# Reading the interface of a minibinder against Brucella UreF

The binder covered a mostly helical surface of urease accessory protein UreF 1 from Brucella suis biovar 1, where exposed hydrophobic side chains lay beside a short loop, bordered by charged residues. All structures and binding outcomes here were predicted computationally, and none was measured.

Target sequence: MIIITPITNDPTTALLRLMAWLSPVFPVGSFSYSHGLERAVHDGLVVDAAGLQDWLQWLVRRGSGWNDAVLCAESWRCAMKGEDLHEIAELAEALAGSRERHMETMLQGGAFLAAARSWPCEIFDRLPPDCAYPVAVGAVAGGHGVPLAQALAAFLQAFCINLLQASIRLSVTGQSGVTAIMAALEPVLGETAARAALSSMEDLGSATFIADIMAMKHETQHSRLFRS

Starting binder, 88 residues: MESVIEIAERLLGNFERVVAFFERVIARHSGFPESLRKFVQLISDLFELFYDAVLEIANDDGVDFSPEFLRRLELVRKRMKRARRLIS

Predicted starting complex, target first:
């Protein structure tokens, strides 16, 4: 008797699909979306390769990269369990922290789903026609039986590659800086993917809210200490 | 760089969207996974921290939040407290 599990695809097939879906050339418009990098550069918060590396590490571990990884993982679990994907899609939309971020994730998600239809799967009948990018990626990966940890690692690496390519256009670093940063981030990407694979809904969002609340309080305390 | 009022407006908008999500989920279901309960509690606790900070800043530091902002703040507080009660 042969027992076949839902995640039974050849590991090579899973790898090839992830490499295609998360490739910089996959038609999702990734080069146009910066997760706030453009503003950070214009505001002087990110000015060189070292600052860029620190900023990316924060995004991956605690910021929008982390939130997207948790959403991706939850979407993957919903896909694998046959659960409703509309609620995780609603949550992802609610957690987009600005109008710009909302536009980015929704357009990227819609484009991803359109292109990913070249790999037919029943998952497309269970998704809203447009949903946030991390939800789209997680659902498609889960629908195809791609292992979660691999999907998350590839997702986070693509997240960083997209931002590093944007950084070249913003004149923060060049090609050699991109390569160096990717190598340096590899342990962070691996660790974060493993954490996200074990995450739950309660792991969403809190660091970003806390950072904003503290920024608000710090600004007023600074004013009081330094009378104008 | 963002001013105190700009940060507060963005935070309030974020809390508005999340509490609206909680309300929709609660309306659809009669039972909830433990992770959702914990998430609602976390967000509610963060909102209370935000609420207290806004009041402190308005009272002690002379920052003028608009009447409309303050009305929205109070409304989200009521909605969040209700969501927390219903999900527990």

Two binder helices lay across this surface. Binder L11, F15, I43 and L46 surrounded target F209, while binder R10, R28 and D61 reached oppositely charged partners around it.

## Round 1: F15→I/R28→T

Given F15→I/R28→T, the model expected far weaker binding than for the starting design. Both positions lay on helix 1, where F15 had rested against target F209 and R28 had formed salt bridges with target E87 and E90. The variant could not be placed reliably, so its contacts were unknown. Losing the aromatic ring, the positive charge or both could have been responsible.

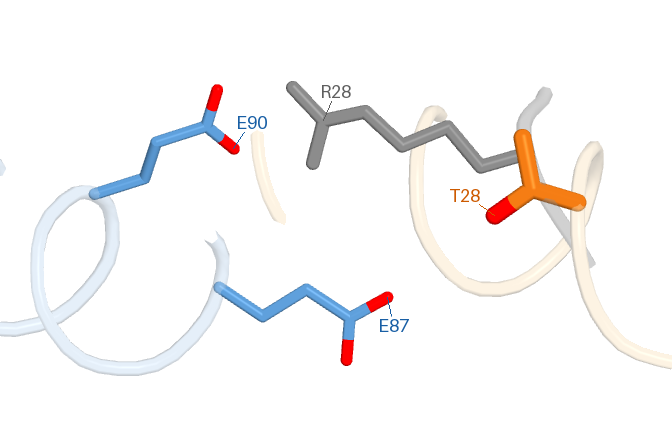
R28→T near target E87 and E90, with the old side chain gray, the new one orange and target residues blue. Each close-up shows one of several predicted models, with close polar atoms joined by dashes; some don't hold up in repeat predictions, and the text doesn't count them.

## Round 2: R28→H/A53→D

The R28→H/A53→D variant was predicted to underperform the starting design. Histidine, shorter than arginine and mostly neutral, lost the salt bridges to target E87 and E90. On helix 2, D53 stayed against target K217 and added a salt bridge to it, apparently too little to compensate, although neither edit was tested alone.

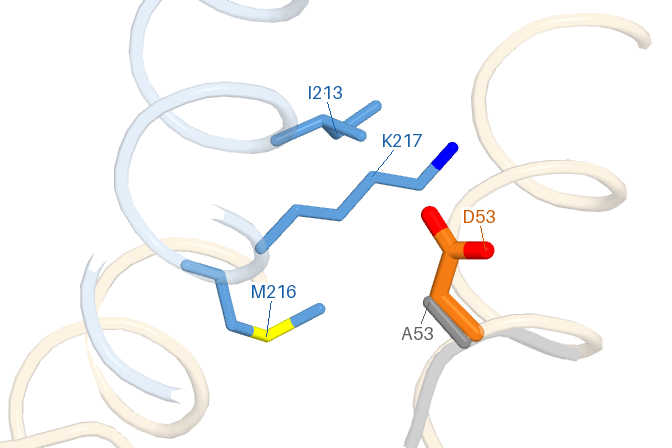
A53→D beside target I213, M216 and K217.

## Round 3: R10→V/L49→T

With R10→V/L49→T, the modelled binder engaged the target less readily. Valine on helix 1 gave up the salt bridge to target D212 and only grazed target G97. Position 49 on helix 2 brushed target I213 before and after, so the lost charge pair seemed the likelier cause.

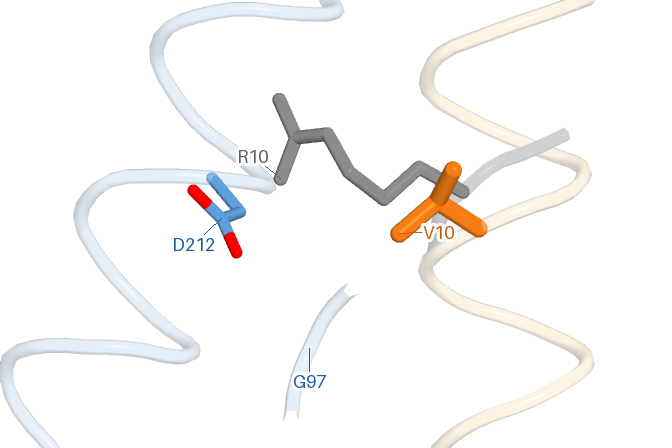
R10→V with target G97 and D212.

## Round 4: F39→L

When the binder took on F39→L, its predicted engagement was preserved, and the starting design was retained. Leucine on helix 2 kept the ring's contacts with target L91, M201 and L204, though not with E202. A smaller hydrophobic side chain appeared sufficient for this patch.

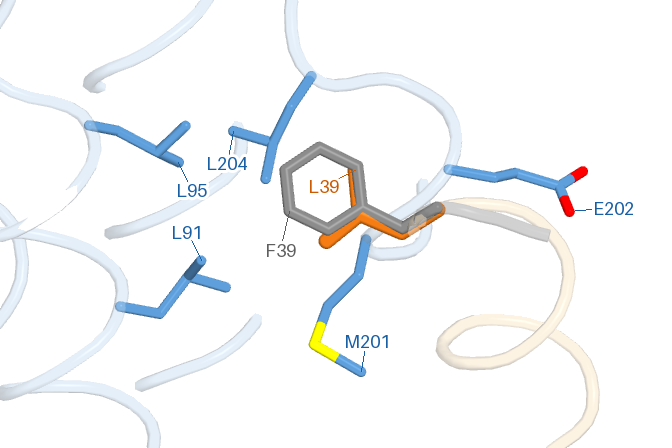
F39→L among target L91, L95, M201, E202 and L204.

## Round 5: V18→L/D61→Y

The computed interaction between the target and the V18→L/D61→Y variant was essentially unaffected, and neither edit was kept. On helix 1, L18 reached beyond target A94 to L95 and F209. On helix 2, Y61 lay against target T220 and R224 but gave up the salt bridge to the latter. Added packing may have balanced lost polar contacts, or neither mattered much.

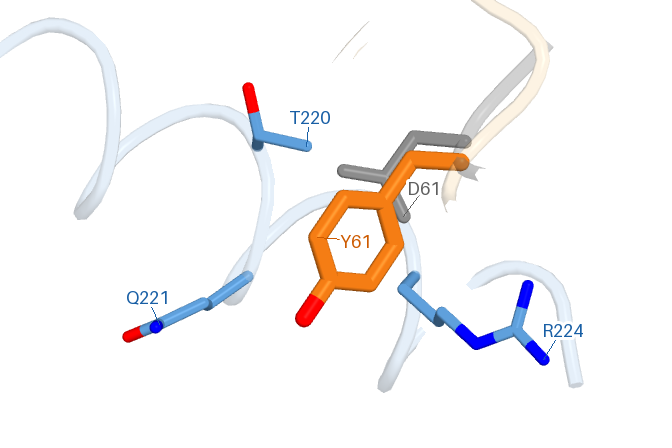
D61→Y beside target T220, Q221 and R224.

## Round 6: L11→H/L36→M

Given L11→H/L36→M, the model expected diminished binding. Binder L11 had nestled against target F209, D212 and I213; histidine hydrogen-bonded to D212 but lost I213. On helix 2, M36 did not maintain leucine's contact with target M201. A polar ring probably suited the hydrophobic centre poorly, though either edit could have contributed.

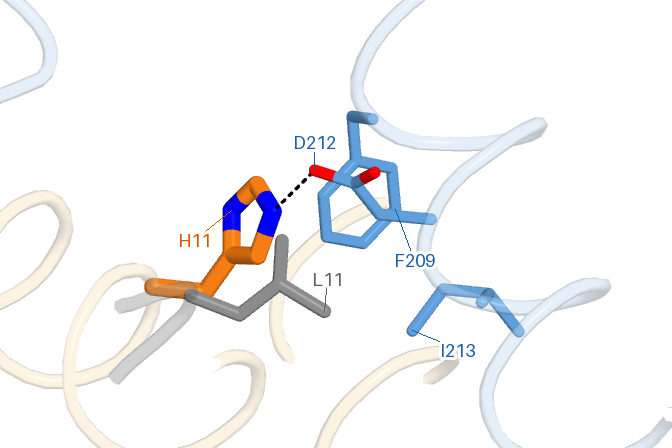
L11→H against target F209, D212 and I213.

## Round 7: V4→A/S30→T

The V4→A/S30→T variant's predicted binding paralleled that of the starting design, which stayed in place. Early in helix 1, A4 traded valine's packing against target E219 and T220 for a backbone hydrogen bond to E219. Binder loop position 30 made no lasting target contact as either residue. Neither side chain appeared critical.

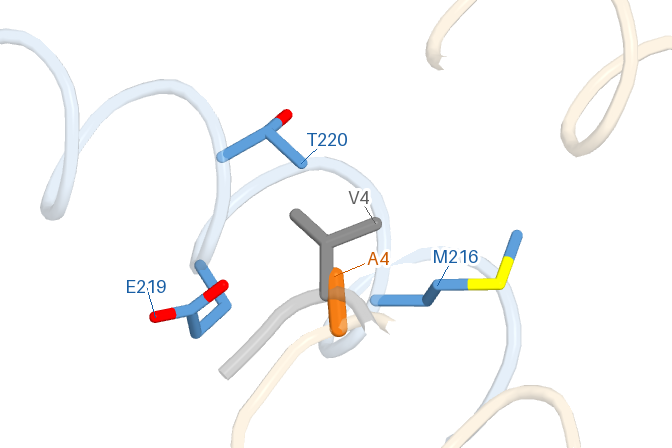
V4→A near target M216, E219 and T220.

## Round 8: L46→H

Carrying L46→H, the binder was predicted to bind less readily. This helix 2 leucine had covered target S206, F209 and I210, whereas histidine no longer touched F209. As the only edit, it suggested that this central position needed a nonpolar side chain, since burying a polar ring costs it favorable interactions with water.

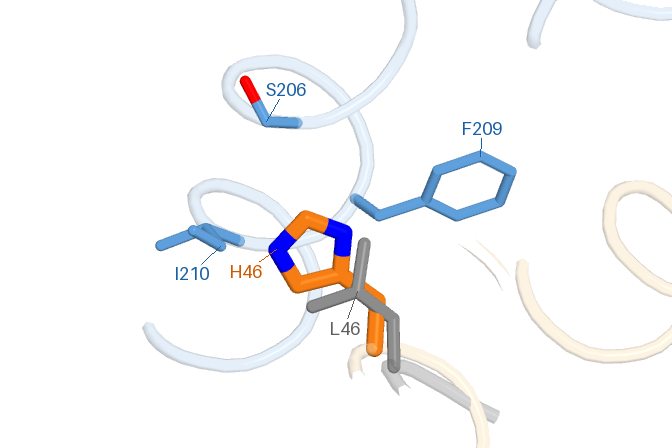
L46→H with target S206, F209 and I210.

## Round 9: N14→Q

When the binder took on N14→Q, its predicted engagement was enhanced, and this became the best design so far. The helix 1 asparagine had rested against target G97 and F209. Glutamine kept the F209 contact and hydrogen-bonded to the backbone of target L95. Its extra methylene probably let the amide reach a partner that asparagine could not.

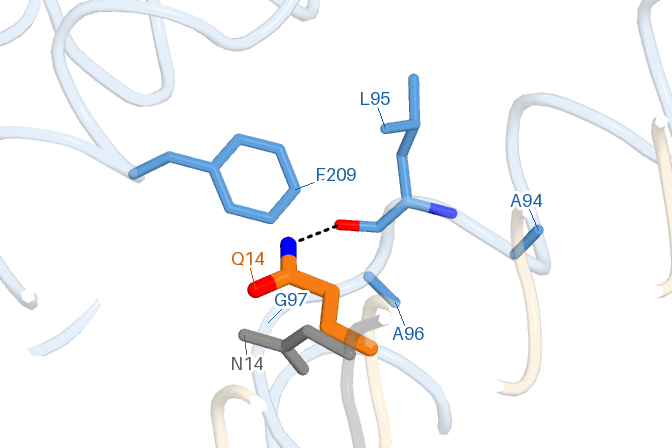
N14→Q beside target A94, L95, A96, G97 and F209.

## Round 10: V4→A/K38→R

The modelled interaction between the target and the V4→A/K38→R variant benefited slightly, and both edits were carried forward with Q14. Binder A4 again exchanged side-chain packing for a backbone hydrogen bond to target E219. On helix 2, R38 formed a salt bridge with target E202, which lysine had merely leaned on. Round 7's neutral result hinted that arginine mattered more, but no variant isolated it.

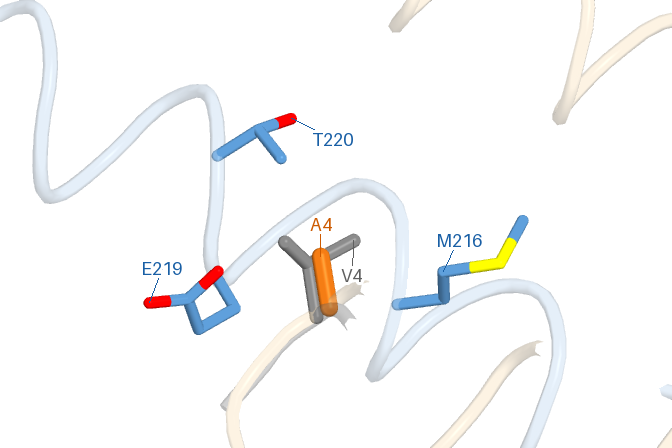
V4→A alongside target M216, E219 and T220.

## Round 11: M1→S/S35→P

Given M1→S/S35→P, the model expected essentially unaltered binding, and the pair was set aside. The binder's first residue only skimmed target D43 in either form. Near the start of helix 2, proline settled against target S200, where serine had loosely approached S200, M201 and E202. Proline is often tolerated in a helix's first turn, which may have applied here.

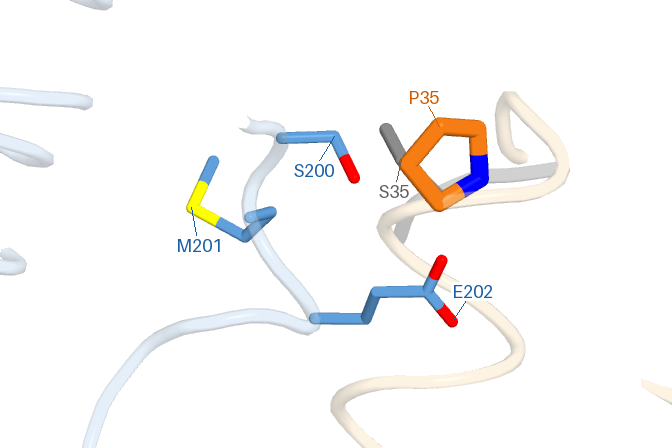
S35→P near target S200, M201 and E202.

## Round 12: R10→Y

The R10→Y variant's predicted binding fell far below that of the best design so far. Arginine had bonded to the backbone of target G97 and paired with target D212. Tyrosine spread over target A96 through R99 and H102, with hydrogen bonds to the A96 and S98 backbones, but the salt bridge was gone. Binder Q14 also lost its bond to target L95, and binder L11 its contact with target F209. Broader loop contact apparently could not make up for the missing charge and disturbed neighbors.

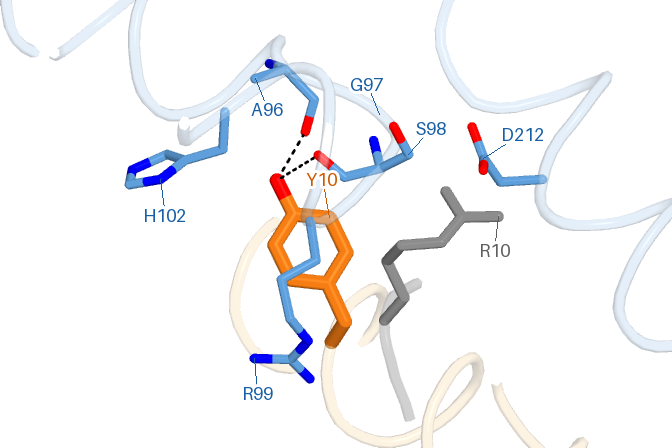
R10→Y among target A96, G97, S98, R99, H102 and D212.

## Round 13: D61→Y

With D61→Y alone, the modelled binder bound much as before, and the edit was not kept. Aspartate had hydrogen-bonded to target T220 and paired with R224. Tyrosine instead lay across target T220, Q221 and R224, with a backbone hydrogen bond to R227. This edge seemed to accept either charge pairing or aromatic packing.

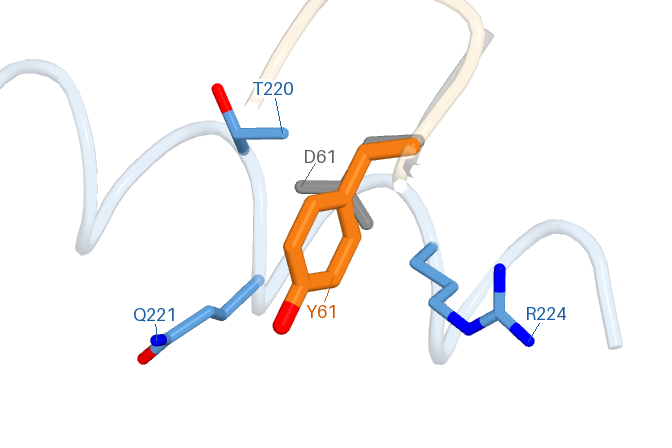
D61→Y with target T220, Q221 and R224.

## Round 14: V63→S

When the binder took on V63→S, its computed engagement was preserved, so valine stayed. This loop residue had touched target T220, while serine found no stable partner. Binder D61 also let go of T220, suggesting that these peripheral contacts contributed little.

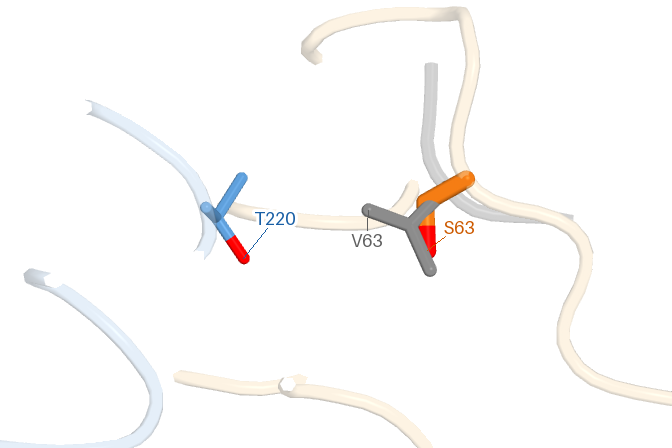
V63→S near target T220.

## Round 15: L11→T/I43→V

The predicted interaction between the target and the L11→T/I43→V variant suffered. Threonine only grazed target F209 and D212 and lost I213, while valine on helix 2 fell short of F209. Both edits removed hydrophobic bulk around the same target ring, probably loosening the centre, though their shares could not be separated.

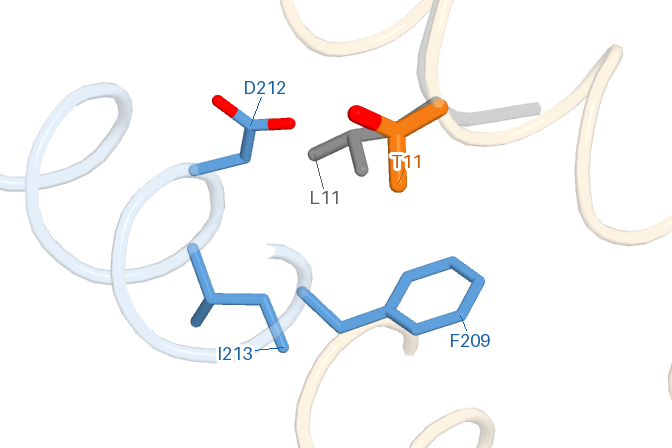
L11→T beside target F209, D212 and I213.

## Round 16: L42→N/L49→F

Given L42→N/L49→F, the model expected improved binding, and both helix 2 edits joined the best design so far. Asparagine exchanged leucine's packing against target S206 for a hydrogen bond to the backbone of target E202. Phenylalanine kept the contact with target I213 and extended to M214. The new polar bond, the wider hydrophobic cover or both could have supplied the gain.

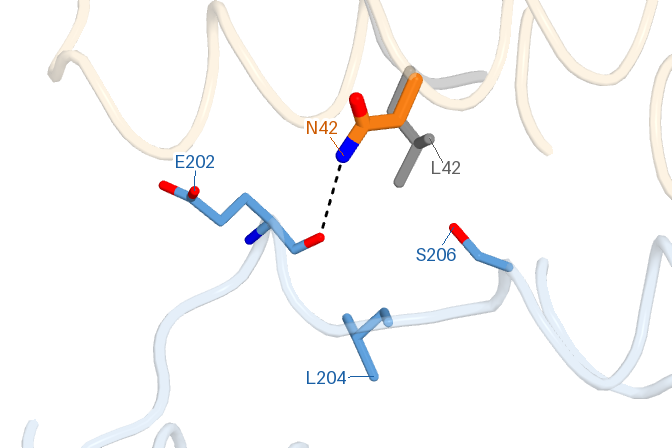
L42→N with target E202, L204 and S206.

## Round 17: S3→R

The S3→R variant's predicted binding matched the best design so far, and serine was retained. In the binder's N-terminal loop, serine had scarcely reached target E219, whereas arginine formed salt bridges with target D43 and E219. However, it also approached the like charge of target R39, and binder A4 lost its hold on E219, which may have cancelled the benefit.

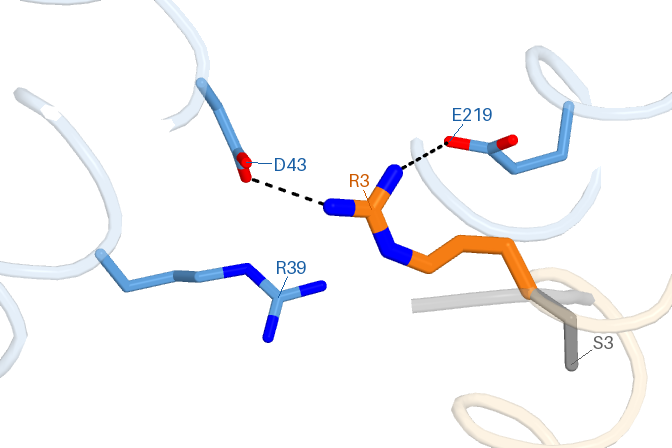
S3→R among target R39, D43 and E219.

## Round 18: F39→L/D61→Y

Bearing F39→L/D61→Y, the binder was expected to bind about as before, and neither edit was adopted. Leucine held target L91 and M201 but lost E202 and L204. Tyrosine again replaced the salt bridge with packing along target T220, Q221 and R224. Substitutions tolerated separately thus appeared tolerable together.

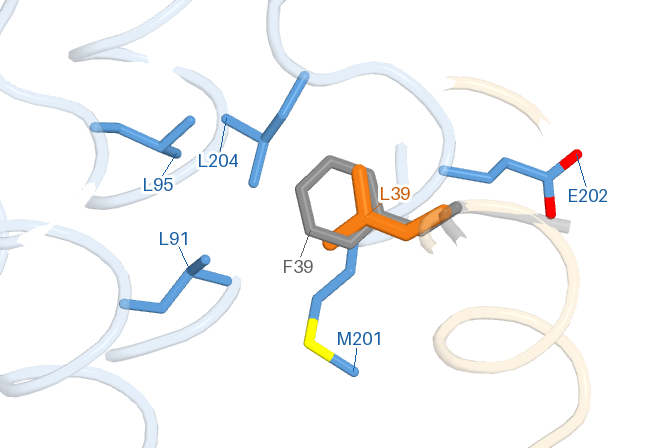
F39→L beside target L91, L95, M201, E202 and L204.

## The best design and what the target favored

The best design overall came from round 16 and carried V4→A/N14→Q/K38→R/L42→N/L49→F. Its predicted binding was far better than that of the start, and its interface was modelled with confidence.

Final sequence: MESAIEIAERLLGQFERVVAFFERVIARHSGFPESLRRFVQNISDLFEFFYDAVLEIANDDGVDFSPEFLRRLELVRKRMKRARRLIS

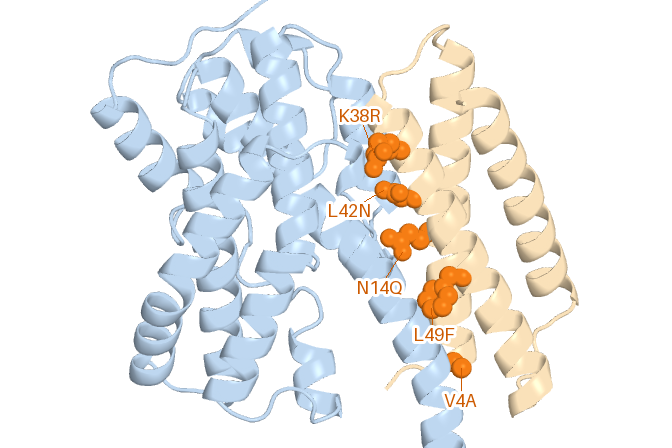
The whole final complex, with the target pale blue, the binder pale orange and side chains that differ from the start as orange spheres.

The predictions favored a hydrophobic centre, with binder L11, F15, I43 and L46 enclosing target F209, although only L46 was tested alone. Around it they favored arginine at binder position 10, facing target D212, and probably at 28, facing target E87 and E90. Glutamine at 14, long enough to reach the target backbone, was the only gain traced to a single edit. Asparagine at 42 and phenylalanine at 49 helped as a pair, and alanine at 4 with arginine at 38 helped slightly.

Binder position 39 accepted either phenylalanine or leucine, and peripheral positions 3, 61 and 63 tolerated quite different chemistry without benefit. The designs with the best predicted binding avoided small or polar side chains in the hydrophobic cluster around target F209, and kept the arginines facing the target's acidic residues even when a replacement offered new contacts.